A site built mostly from helices asks two things of a binder: to cover the greasy side chains along them, and to accommodate the charged and polar ones in between. Here the target is an ESAT-6-like protein from Mycobacteriaceae, whose site mixes leucine, isoleucine, methionine and aromatic residues with glutamates and glutamines, and the binder is a nanobody. Every structure and every effect on binding described here is inferred by computation, and none has been observed in an experiment.

Target sequence: MSTDITVQFERTRQLAAELDAEAAKVKQILEEETALMADIGGMWSGTASEQFNQQYREWNKEADEEAQALDQLCAAVHAGIDTLNTTESDVAGMFT

Starting nanobody: EVQLVESGGGLVQAGGSLRLSCVASGITISNDLMAWYRQPPGNERDWVATIGRLRTAYADSVKGRFTVSRDNAKNTLYLQMNSLEPEDTATYYCWDVTNKIWGQGTLVTVSS

Backbone model:
């Protein structure tokens, strides 16, 4: 019973760390693609520049929303782990 | 040697659907920023949609009606166009934004 609870917490922490790492990779990809779009923006003129600027602005909006969703997901997972650790510590203390 | 070839254009009635394909050869597009643009008759090219490795973005005029996707195994970019309107009439181009390569275009005509 106690060993099973410890294994579950360790697995949960590992999952959270993997989620943090994947979120960082995703944000890096979004940043790289945004930087590419910014570098290309200077190649346009006139009405074509306006259409590319629409593309760039909408792309940044979608990228920002994804980055925020990832941050919220990671924060929620970590908050849940903290709650589990507090609960487990309280239960263990009752039997000391 | 490096080509993007669009297909799937044609004549369709308003309210109809078409799926455009853009097949890449001589280059792998799986990690590229890809886009669809369209050129209405007598006008400049308008942005339609963009797809990256993880996200998509759409012009307001096509949101909810068009879906961009890609099949990396087939090295192909798609544009699913639903609820077509006469103002969607244009030559549609795929663009590899990363490598700065345009396709030759496929004509879509939407009749009322």
């Amino acid at each position: 019973m106690s060993t099973d609870i410890t294994v579950q917490f360790e697995r949960t922490r590992q999952l959270a760390a993997e989620l943090d790492a994947e979120a960082a990779k995703v944000k890096q990809i979004l940043e790289e693609e945004t930087a590419l779009m910014a570098d290309i923006g200077g190649m346009w003129s006139g009405t074509a520049s306006e259409q590319f600027n629409q593309q760039y602005r909408e792309w940044n909006k979608e990228a920002d929303e994804e980055a925020q969703a990832l941050d919220q997901l990671c924060a929620a997972v970590h908050a849940g782990i903290d709650t589990l650790n507090t609960t487990e510590s309280d239960v263990a203390g009752m039997f000391t | 040697e490096v080509q993007l070839v669009e297909s799937g254009g044609g004549l369709v009635q308003a309210g109809g659907s078409l799926r455009l394909s853009c097949v890449a050869s001589g280059i792998t597009i799986s990690n590229d920023l890809m886009a669809w643009y369209r050129q209405p008759p007598g006008n400049e090219r308008d942005w339609v949609a963009t797809i990256g490795r993880l996200r998509t973005a759409y012009a307001d005029s096509v949101k909810g009606r068009f879906t961009v996707s890609r099949d990396n195994a087939k090295n192909t970019l798609y544009l699913q166009m639903n609820s077509l309107e006469p103002e969607d009439t244009a030559t549609y181009y795929c663009w590899d934004v990363t490598n700065k390569i345009w396709g030759q275009g496929t004509l879509v005509t939407v009749s009322s």

Residues are numbered sequentially along each chain, without an antibody numbering scheme. In the starting model, the binder's CDR1 and CDR3 lie against hydrophobic side chains, CDR2 brings arginines to the target's glutamates, and the framework adds hydrogen bonds. Each variant is built from, and compared with, the current lead, which is initially this design.

Leu33Pro+Thr50Ile scores far below the current lead. The binder's Leu33, in CDR1, normally rests against the target's Glu33, Leu36, Met37 and Trp59, while its Thr50, in CDR2, hydrogen-bonds to the target's Gln55. Proline constrains the backbone and isoleucine lacks a hydroxyl, but the variant cannot be placed reliably on the target, so neither explanation can be checked.

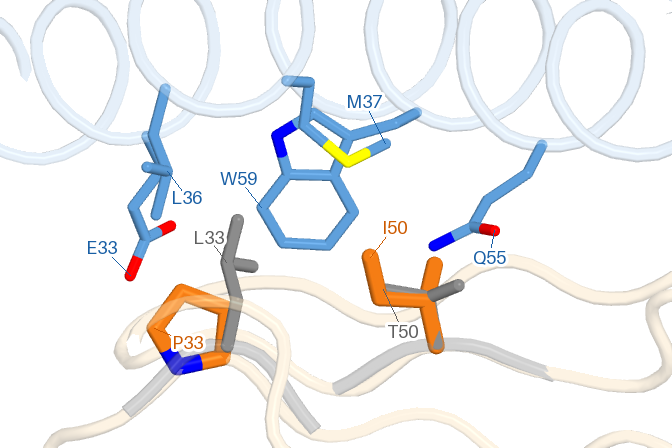
Leu33Pro+Thr50Ile overlaid on the earlier pose near the target's Met37, Gln55 and Trp59, with old side chains gray, new ones orange and target residues blue. Each close-up shows one of several predicted models, with close polar atoms joined by dashes; only those that persist from model to model count as bonds in the text.

With Leu33Tyr+Thr98Tyr, predicted affinity is much lower. The binder's Leu33 and its CDR3 residue Thr98 both touch the target's Leu36. Two large rings may crowd that spot, although no dependable binding geometry emerges to show it.

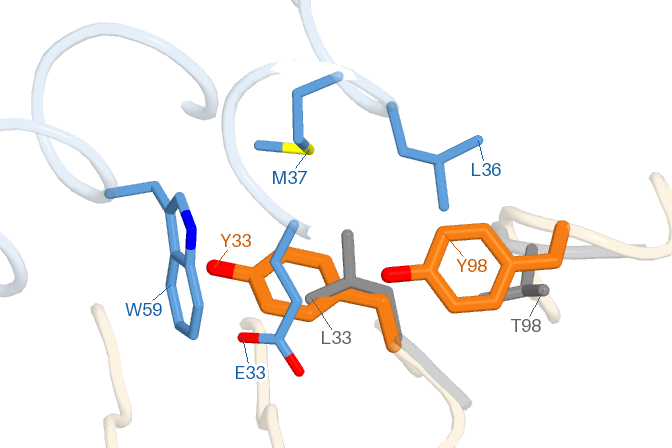
Leu33Tyr+Thr98Tyr overlaid on the earlier pose near the target's Glu33, Leu36, Met37 and Trp59.

Leu33Met leaves computed binding about level. Methionine keeps the contacts with the target's Glu33, Met37 and Trp59 and gives up Leu36. A flexible hydrophobic chain of similar volume seems a fair substitute, but the current lead stays.

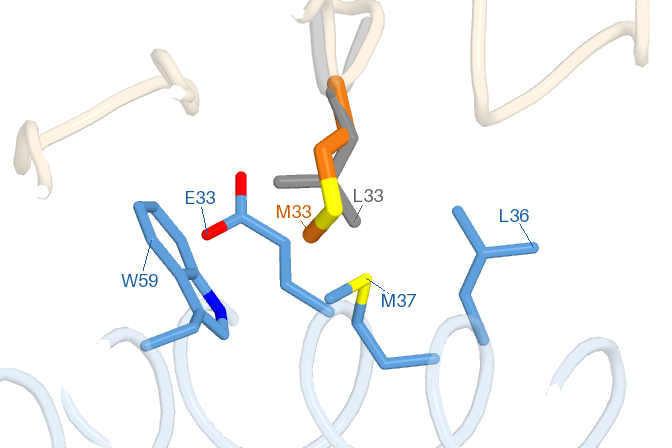
Leu33Met beside the target's Glu33, Leu36, Met37 and Trp59.

Val97Ile scores above the current lead. In CDR3, valine only grazes the target's Ile40 and Gln55, whereas isoleucine settles against Leu36 and Ile40. The extra carbon probably fills a hydrophobic gap. Elsewhere, the binder's Trp47 gains a hydrogen bond to the target's Gln55, and its Arg55 loses one to the backbone of the target's Glu62. Ile97 is carried forward.

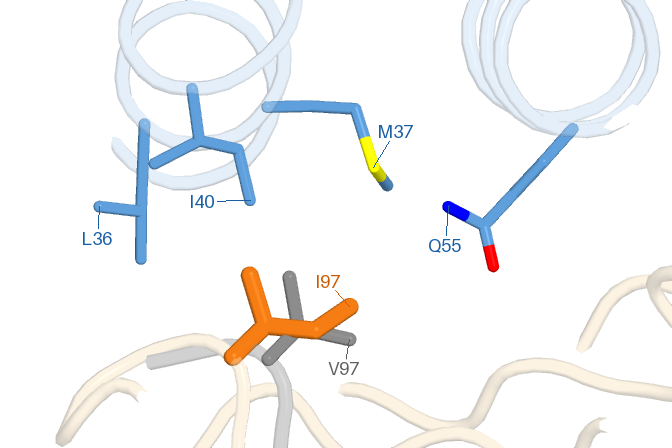
Val97Ile with the target's Leu36, Met37, Ile40 and Gln55.

Computed binding goes down sharply with Leu33Phe+Thr50Ala+Arg55Val+Thr98Met. The binder's residues 33, 50 and 55 all touch the target's Trp59 in the current lead, so one side gains bulk while the others are trimmed. The modelled placement is too uncertain to assign blame among the four edits.

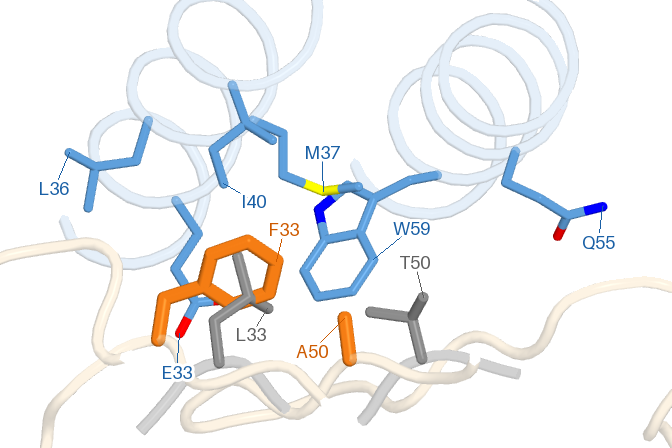
Leu33Phe and Thr50Ala near the target's Leu36, Met37, Gln55 and Trp59.

Predicted affinity is higher for Arg53Leu+Ala57Ile, both in CDR2. Leu53 keeps the contact with the target's Ile29 and the backbone hydrogen bond to Glu33, and it also reaches Val26. Ile57 touches the target's Gln55 as well as the Trp59 that alanine already met. The whole nanobody shifts: its Asn31 now meets the target's Ile29, and its framework Glu44 and Arg45 engage the target's loop at Ser45 and Trp44, while some framework contacts with Gln51 and Gln55 are lost. Better hydrophobic coverage is a plausible cause, though the two edits and the shift cannot be separated. This variant becomes the current lead.

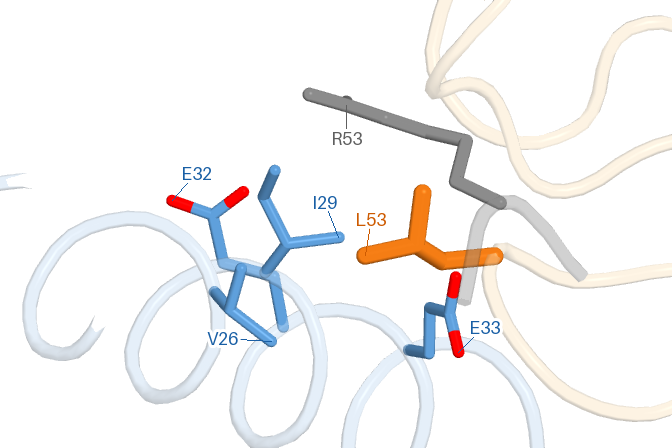
Arg53Leu among the target's Val26, Ile29, Glu32 and Glu33.

Gly52Val sends computed binding steeply down. This CDR2 glycine just brushes the target's Glu33 and Trp59, and with valine no credible pose is found. Light contact need not mean spare room: the loop may depend on glycine's small size or its backbone freedom.

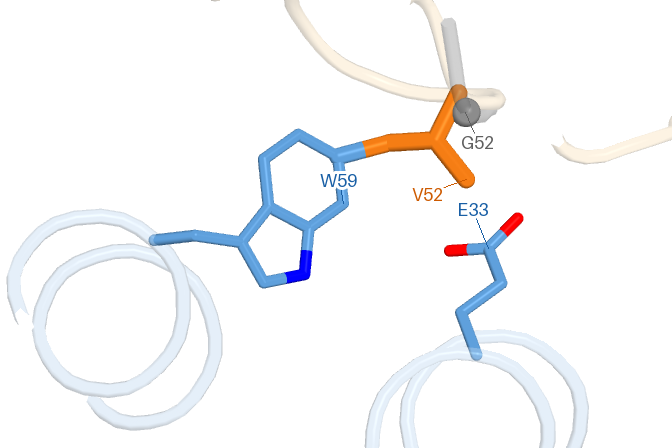
Gly52Val next to the target's Glu33 and Trp59.

Asn31Arg+Tyr58Leu+Trp95Tyr+Ile97Pro scores below the current lead. In CDR3, Trp95 spans the target's Ile40, Met43 and Trp44, but tyrosine reaches only Met43. Arg31 leaves the target's Ile29 and scarcely meets Glu33, while Leu58 and Pro97 preserve their predecessors' contacts. The smaller ring at 95 is a reasonable suspect, though it is not tested alone.

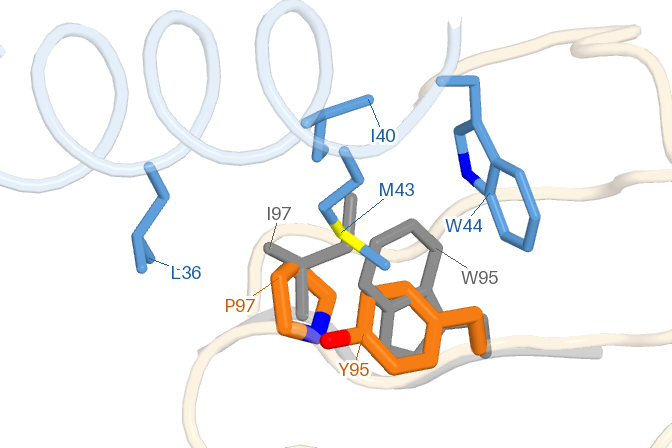
Ile97Pro and Trp95Tyr facing the target's Leu36, Ile40, Met43 and Trp44.

For Leu33Met+Leu53His, predicted affinity is far lower. Met33 reproduces leucine's contacts, and His53 retains the target's Ile29 and the backbone bond to Glu33 while losing Val26. The binder's Asn31 also leaves the target's Ile29, and its Glu44 and Arg45 let go of the target's loop. The local changes look too modest to explain so large a drop.

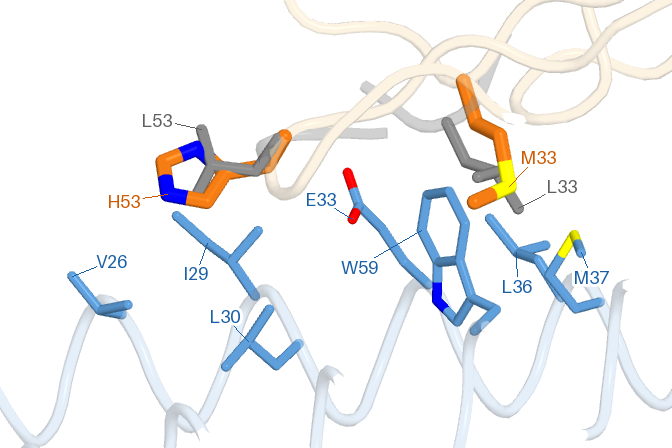
Leu33Met+Leu53His along the target's helix from Val26 to Met37, with Trp59.

Computed binding goes down with Leu54Glu. Leucine at this CDR2 position lies against the target's Leu30 and Glu66. Glutamate trades those contacts for one with Val26 and brings its negative charge close to Glu66. Repulsion and lost hydrophobic contact probably both cost something in this setting.

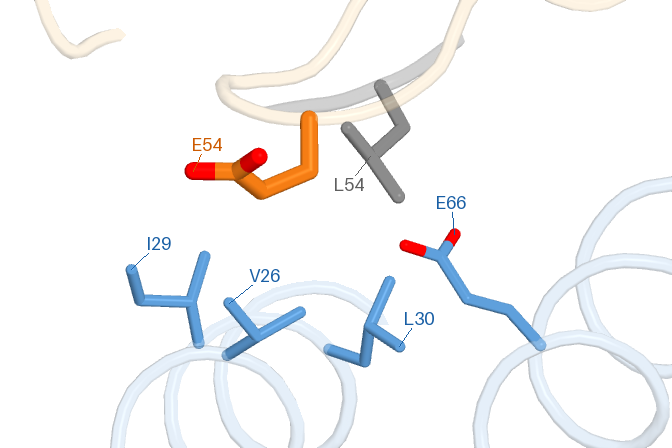
Leu54Glu near the target's Val26, Ile29, Leu30 and Glu66.

Tyr58Lys+Trp95Tyr scores far below the current lead. Tyr95 now holds no stable contact with the target, abandoning Ile40, Met43 and Trp44, and Lys58 loses the backbone hydrogen bond to the target's Gln55. This strengthens the suspicion that tyrosine cannot cover the patch as tryptophan does, although position 58 has again changed alongside it.

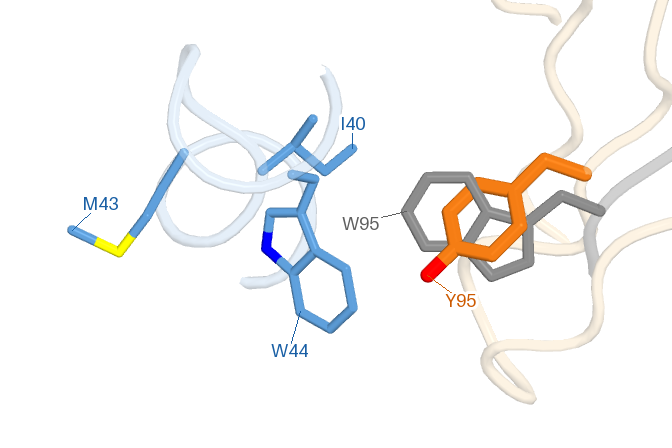
Trp95Tyr opposite the target's Ile40, Met43 and Trp44.

Predicted affinity is lower with Asn31Asp. The CDR1 aspartate stays against the target's Ile29 and even forms a salt bridge with Lys25, while the binder's Glu44 loses its hydrogen bond to the target's Ser45. The contacts do not clearly explain the result, but an exposed salt bridge often barely repays the cost of stripping water from its charges.

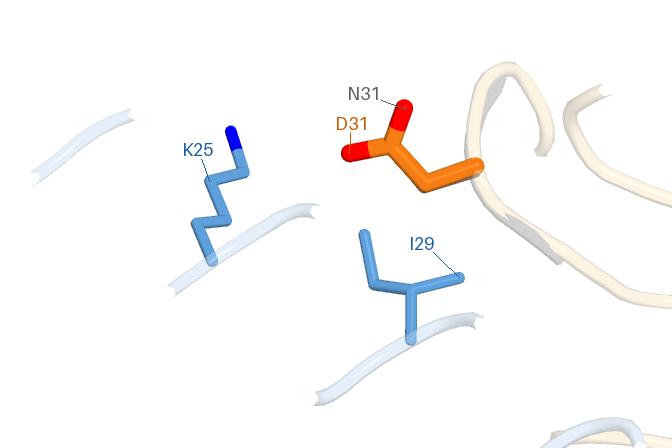
Asn31Asp with the target's Lys25 and Ile29.

Asn31Gln+Leu33Gln+Leu54Glu+Ile57Arg scores far below the current lead, and the model cannot settle on a placement. Three hydrophobic binder residues, which cover the target's Leu30, Leu36, Met37 and Trp59 between them, become polar or charged together. That likely removes much of the incentive to bury this surface.

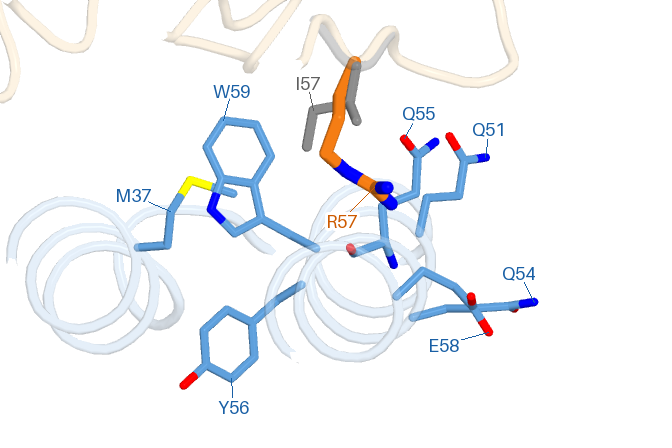
Ile57Arg overlaid on the earlier pose near the target's Gln55, Glu58 and Trp59.

With Arg55Tyr, computed binding goes down a long way. The binder's arginine lies along the target's Trp59 and forms a salt bridge with Glu62. Tyrosine touches both residues but cannot pair with the charge, and several of the binder's contacts around the target's Met43, Trp44 and Ser45 disappear too. Arginine probably suits this spot because it offers a long stem for the ring and a positive tip for the acid.

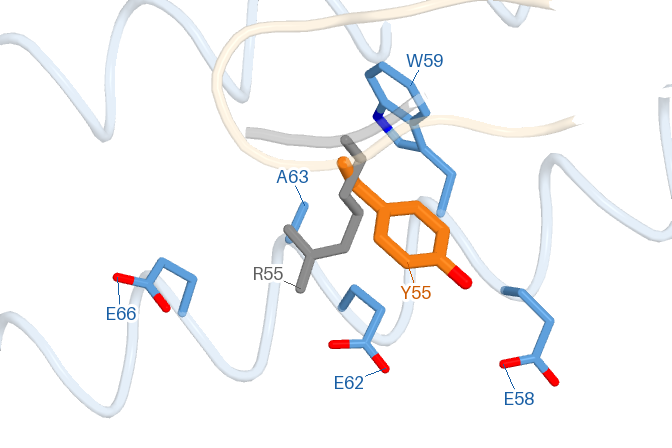
Arg55Tyr among the target's Glu58, Trp59, Glu62, Ala63 and Glu66.

Leu53Ile+Tyr58Ala has lower predicted affinity than the current lead. Ile53 keeps the target's Ile29 and Glu33 but misses Val26, which the binder's Leu54 picks up. Ala58 loses the backbone hydrogen bond to the target's Gln55, and the framework's hold on the target's loop loosens. Either edit could be responsible.

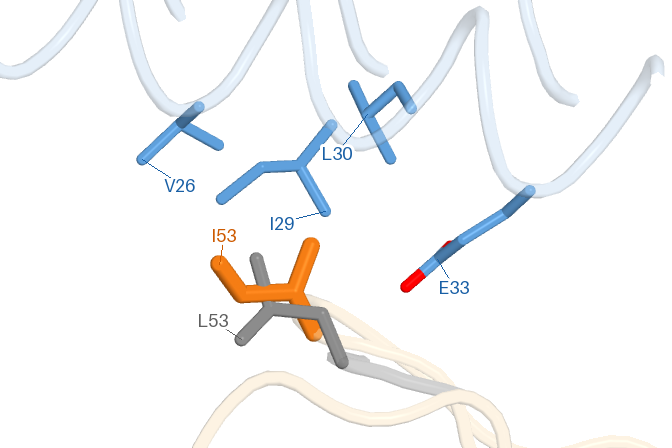
Leu53Ile beside the target's Val26, Ile29, Leu30 and Glu33.

Computed binding goes down heavily for Leu33Arg+Gly52Leu+Leu54Ile+Arg55Glu, which yields no trustworthy pose. There are several possible reasons: a charge enters the hydrophobic seat of the binder's residue 33, bulk replaces its Gly52, and its residue 55 now carries the same charge as the target's Glu62, its former partner.

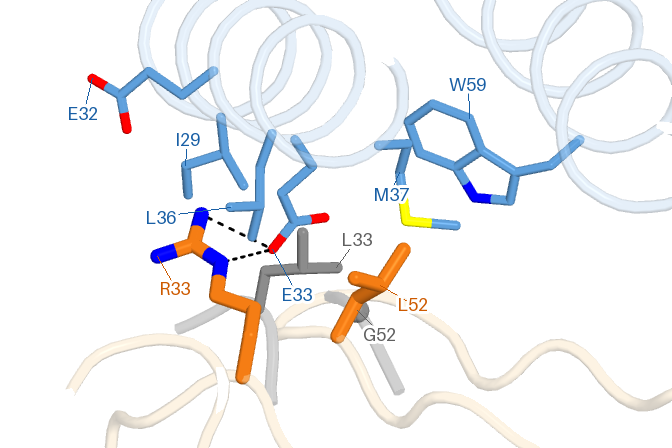
Leu33Arg and Gly52Leu overlaid on the earlier pose near the target's Glu33, Leu36, Met37 and Trp59.

Leu33Met+Thr50Ile+Leu53His+Leu54Glu scores above the current lead. Since the nanobody's shift, Thr50 has only skimmed the target's Met37, Phe52 and Trp59, whereas Ile50 sits firmly against Met37 and Phe52. The binder's Trp47 also gains contact with the target's Ala48, including a hydrogen bond to its backbone. Met33 keeps leucine's partners, His53 again misses the target's Val26, and Glu54 still lies near the like charge of the target's Glu66.

Ile50 is the tempting explanation, since the other three edits score poorly in earlier variants of the same lead. Yet it is never tested alone, and it appeared alongside Pro33 in a variant that scored far below the start. The gain belongs to the combination, and all four edits are carried forward.

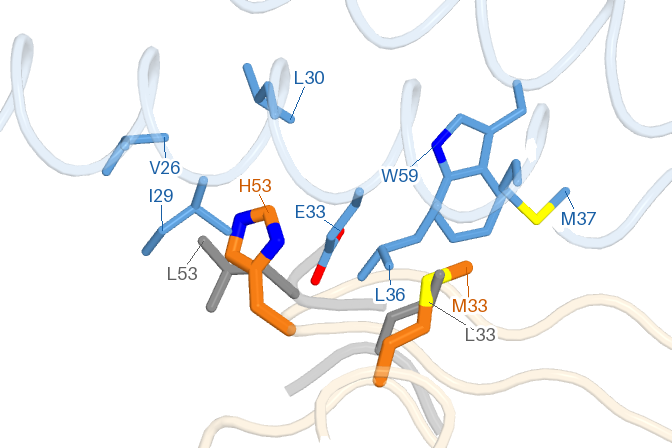
Leu33Met and Leu53His with the target's Val26, Ile29, Glu33, Met37 and Trp59.

Predicted affinity is lower for Gly52Pro+Tyr58Arg. Pro52 makes fuller contact with the target's Trp59, but the binder's Met33 loses that same ring and its His53 loses the target's Ile29. Arg58 gives up tyrosine's faint contact with the target's Gln55. Proline may win its contact by displacing its neighbors, consistent with the earlier trouble in replacing Gly52.

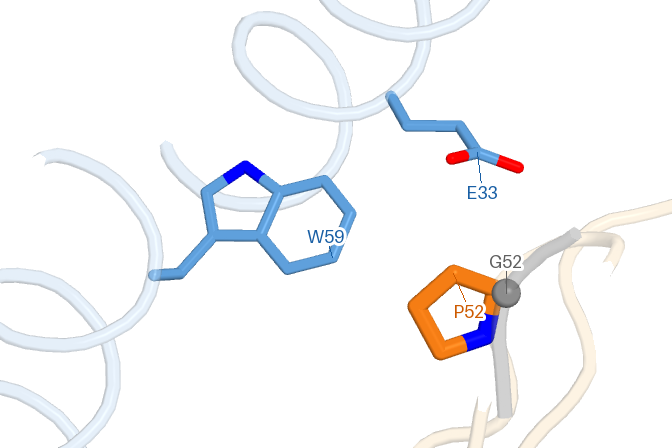
Gly52Pro beside the target's Glu33 and Trp59.

Glu54Lys+Arg55Val+Ala59Ser+Thr98Met scores below the current lead. Lys54 removes the charge repulsion and touches the target's Val26, Leu30 and Glu66. Val55, however, forfeits arginine's salt bridges with the target's Glu62 and Glu66 and its hydrogen bond to the backbone of Trp59. Met98 meets the target's Leu36 as the binder's Ile97 leaves it, and Ser59 makes no lasting contact. The losses at 55 may outweigh the gains, in line with the Arg55Tyr result.

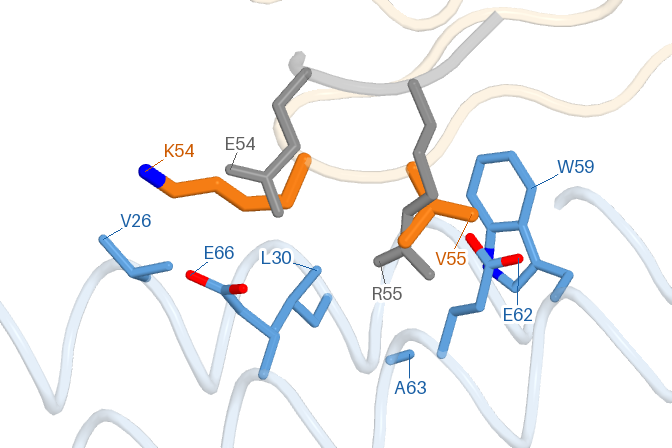
Arg55Val and Glu54Lys near the target's Leu30, Trp59, Glu62 and Glu66.

The best design overall therefore carries Leu33Met+Thr50Ile+Arg53His+Leu54Glu+Ala57Ile+Val97Ile relative to the start. Its predicted affinity is far higher than the starting nanobody's, and its interface is modelled with moderate confidence.

Final nanobody: EVQLVESGGGLVQAGGSLRLSCVASGITISNDMMAWYRQPPGNERDWVAIIGHERTIYADSVKGRFTVSRDNAKNTLYLQMNSLEPEDTATYYCWDITNKIWGQGTLVTVSS

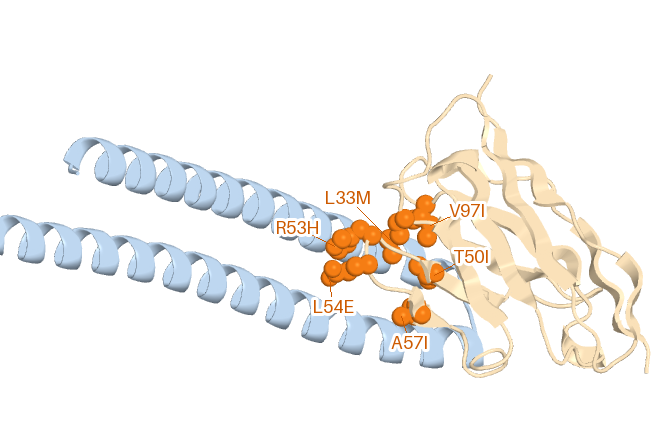
The final complex, with the target pale blue, the binder pale orange and the side chains that differ from the start as orange spheres.

For this target, the predictions favor close hydrophobic coverage by side chains of well-matched size. On the binder, that means leucine or methionine at 33 against the target's Leu36, Met37 and Trp59, isoleucine at 97 against Leu36 and Ile40, and tryptophan at 95 over Ile40, Met43 and Trp44. Isoleucines at 50 and 57 extend the coverage to the target's Phe52 and Trp59, though their support comes only from combined edits. The binder's framework matters in the models too, with Glu44, Arg45 and Trp47 holding the target's stretch from Met43 to Gln55.

The predictions also favor arginine at binder position 55, facing the target's Glu62 and Glu66, and glycine at 52. Positions 53 and 54 depend on context: histidine and glutamate succeed there only within one combination, and glutamate at 54 alone lowers computed binding. The changes to avoid are enlarging Gly52, removing the positive charge at 55, making Asn31 acidic and, on the evidence of combined edits, shrinking Trp95 or placing proline, aromatic or strongly polar residues at 33.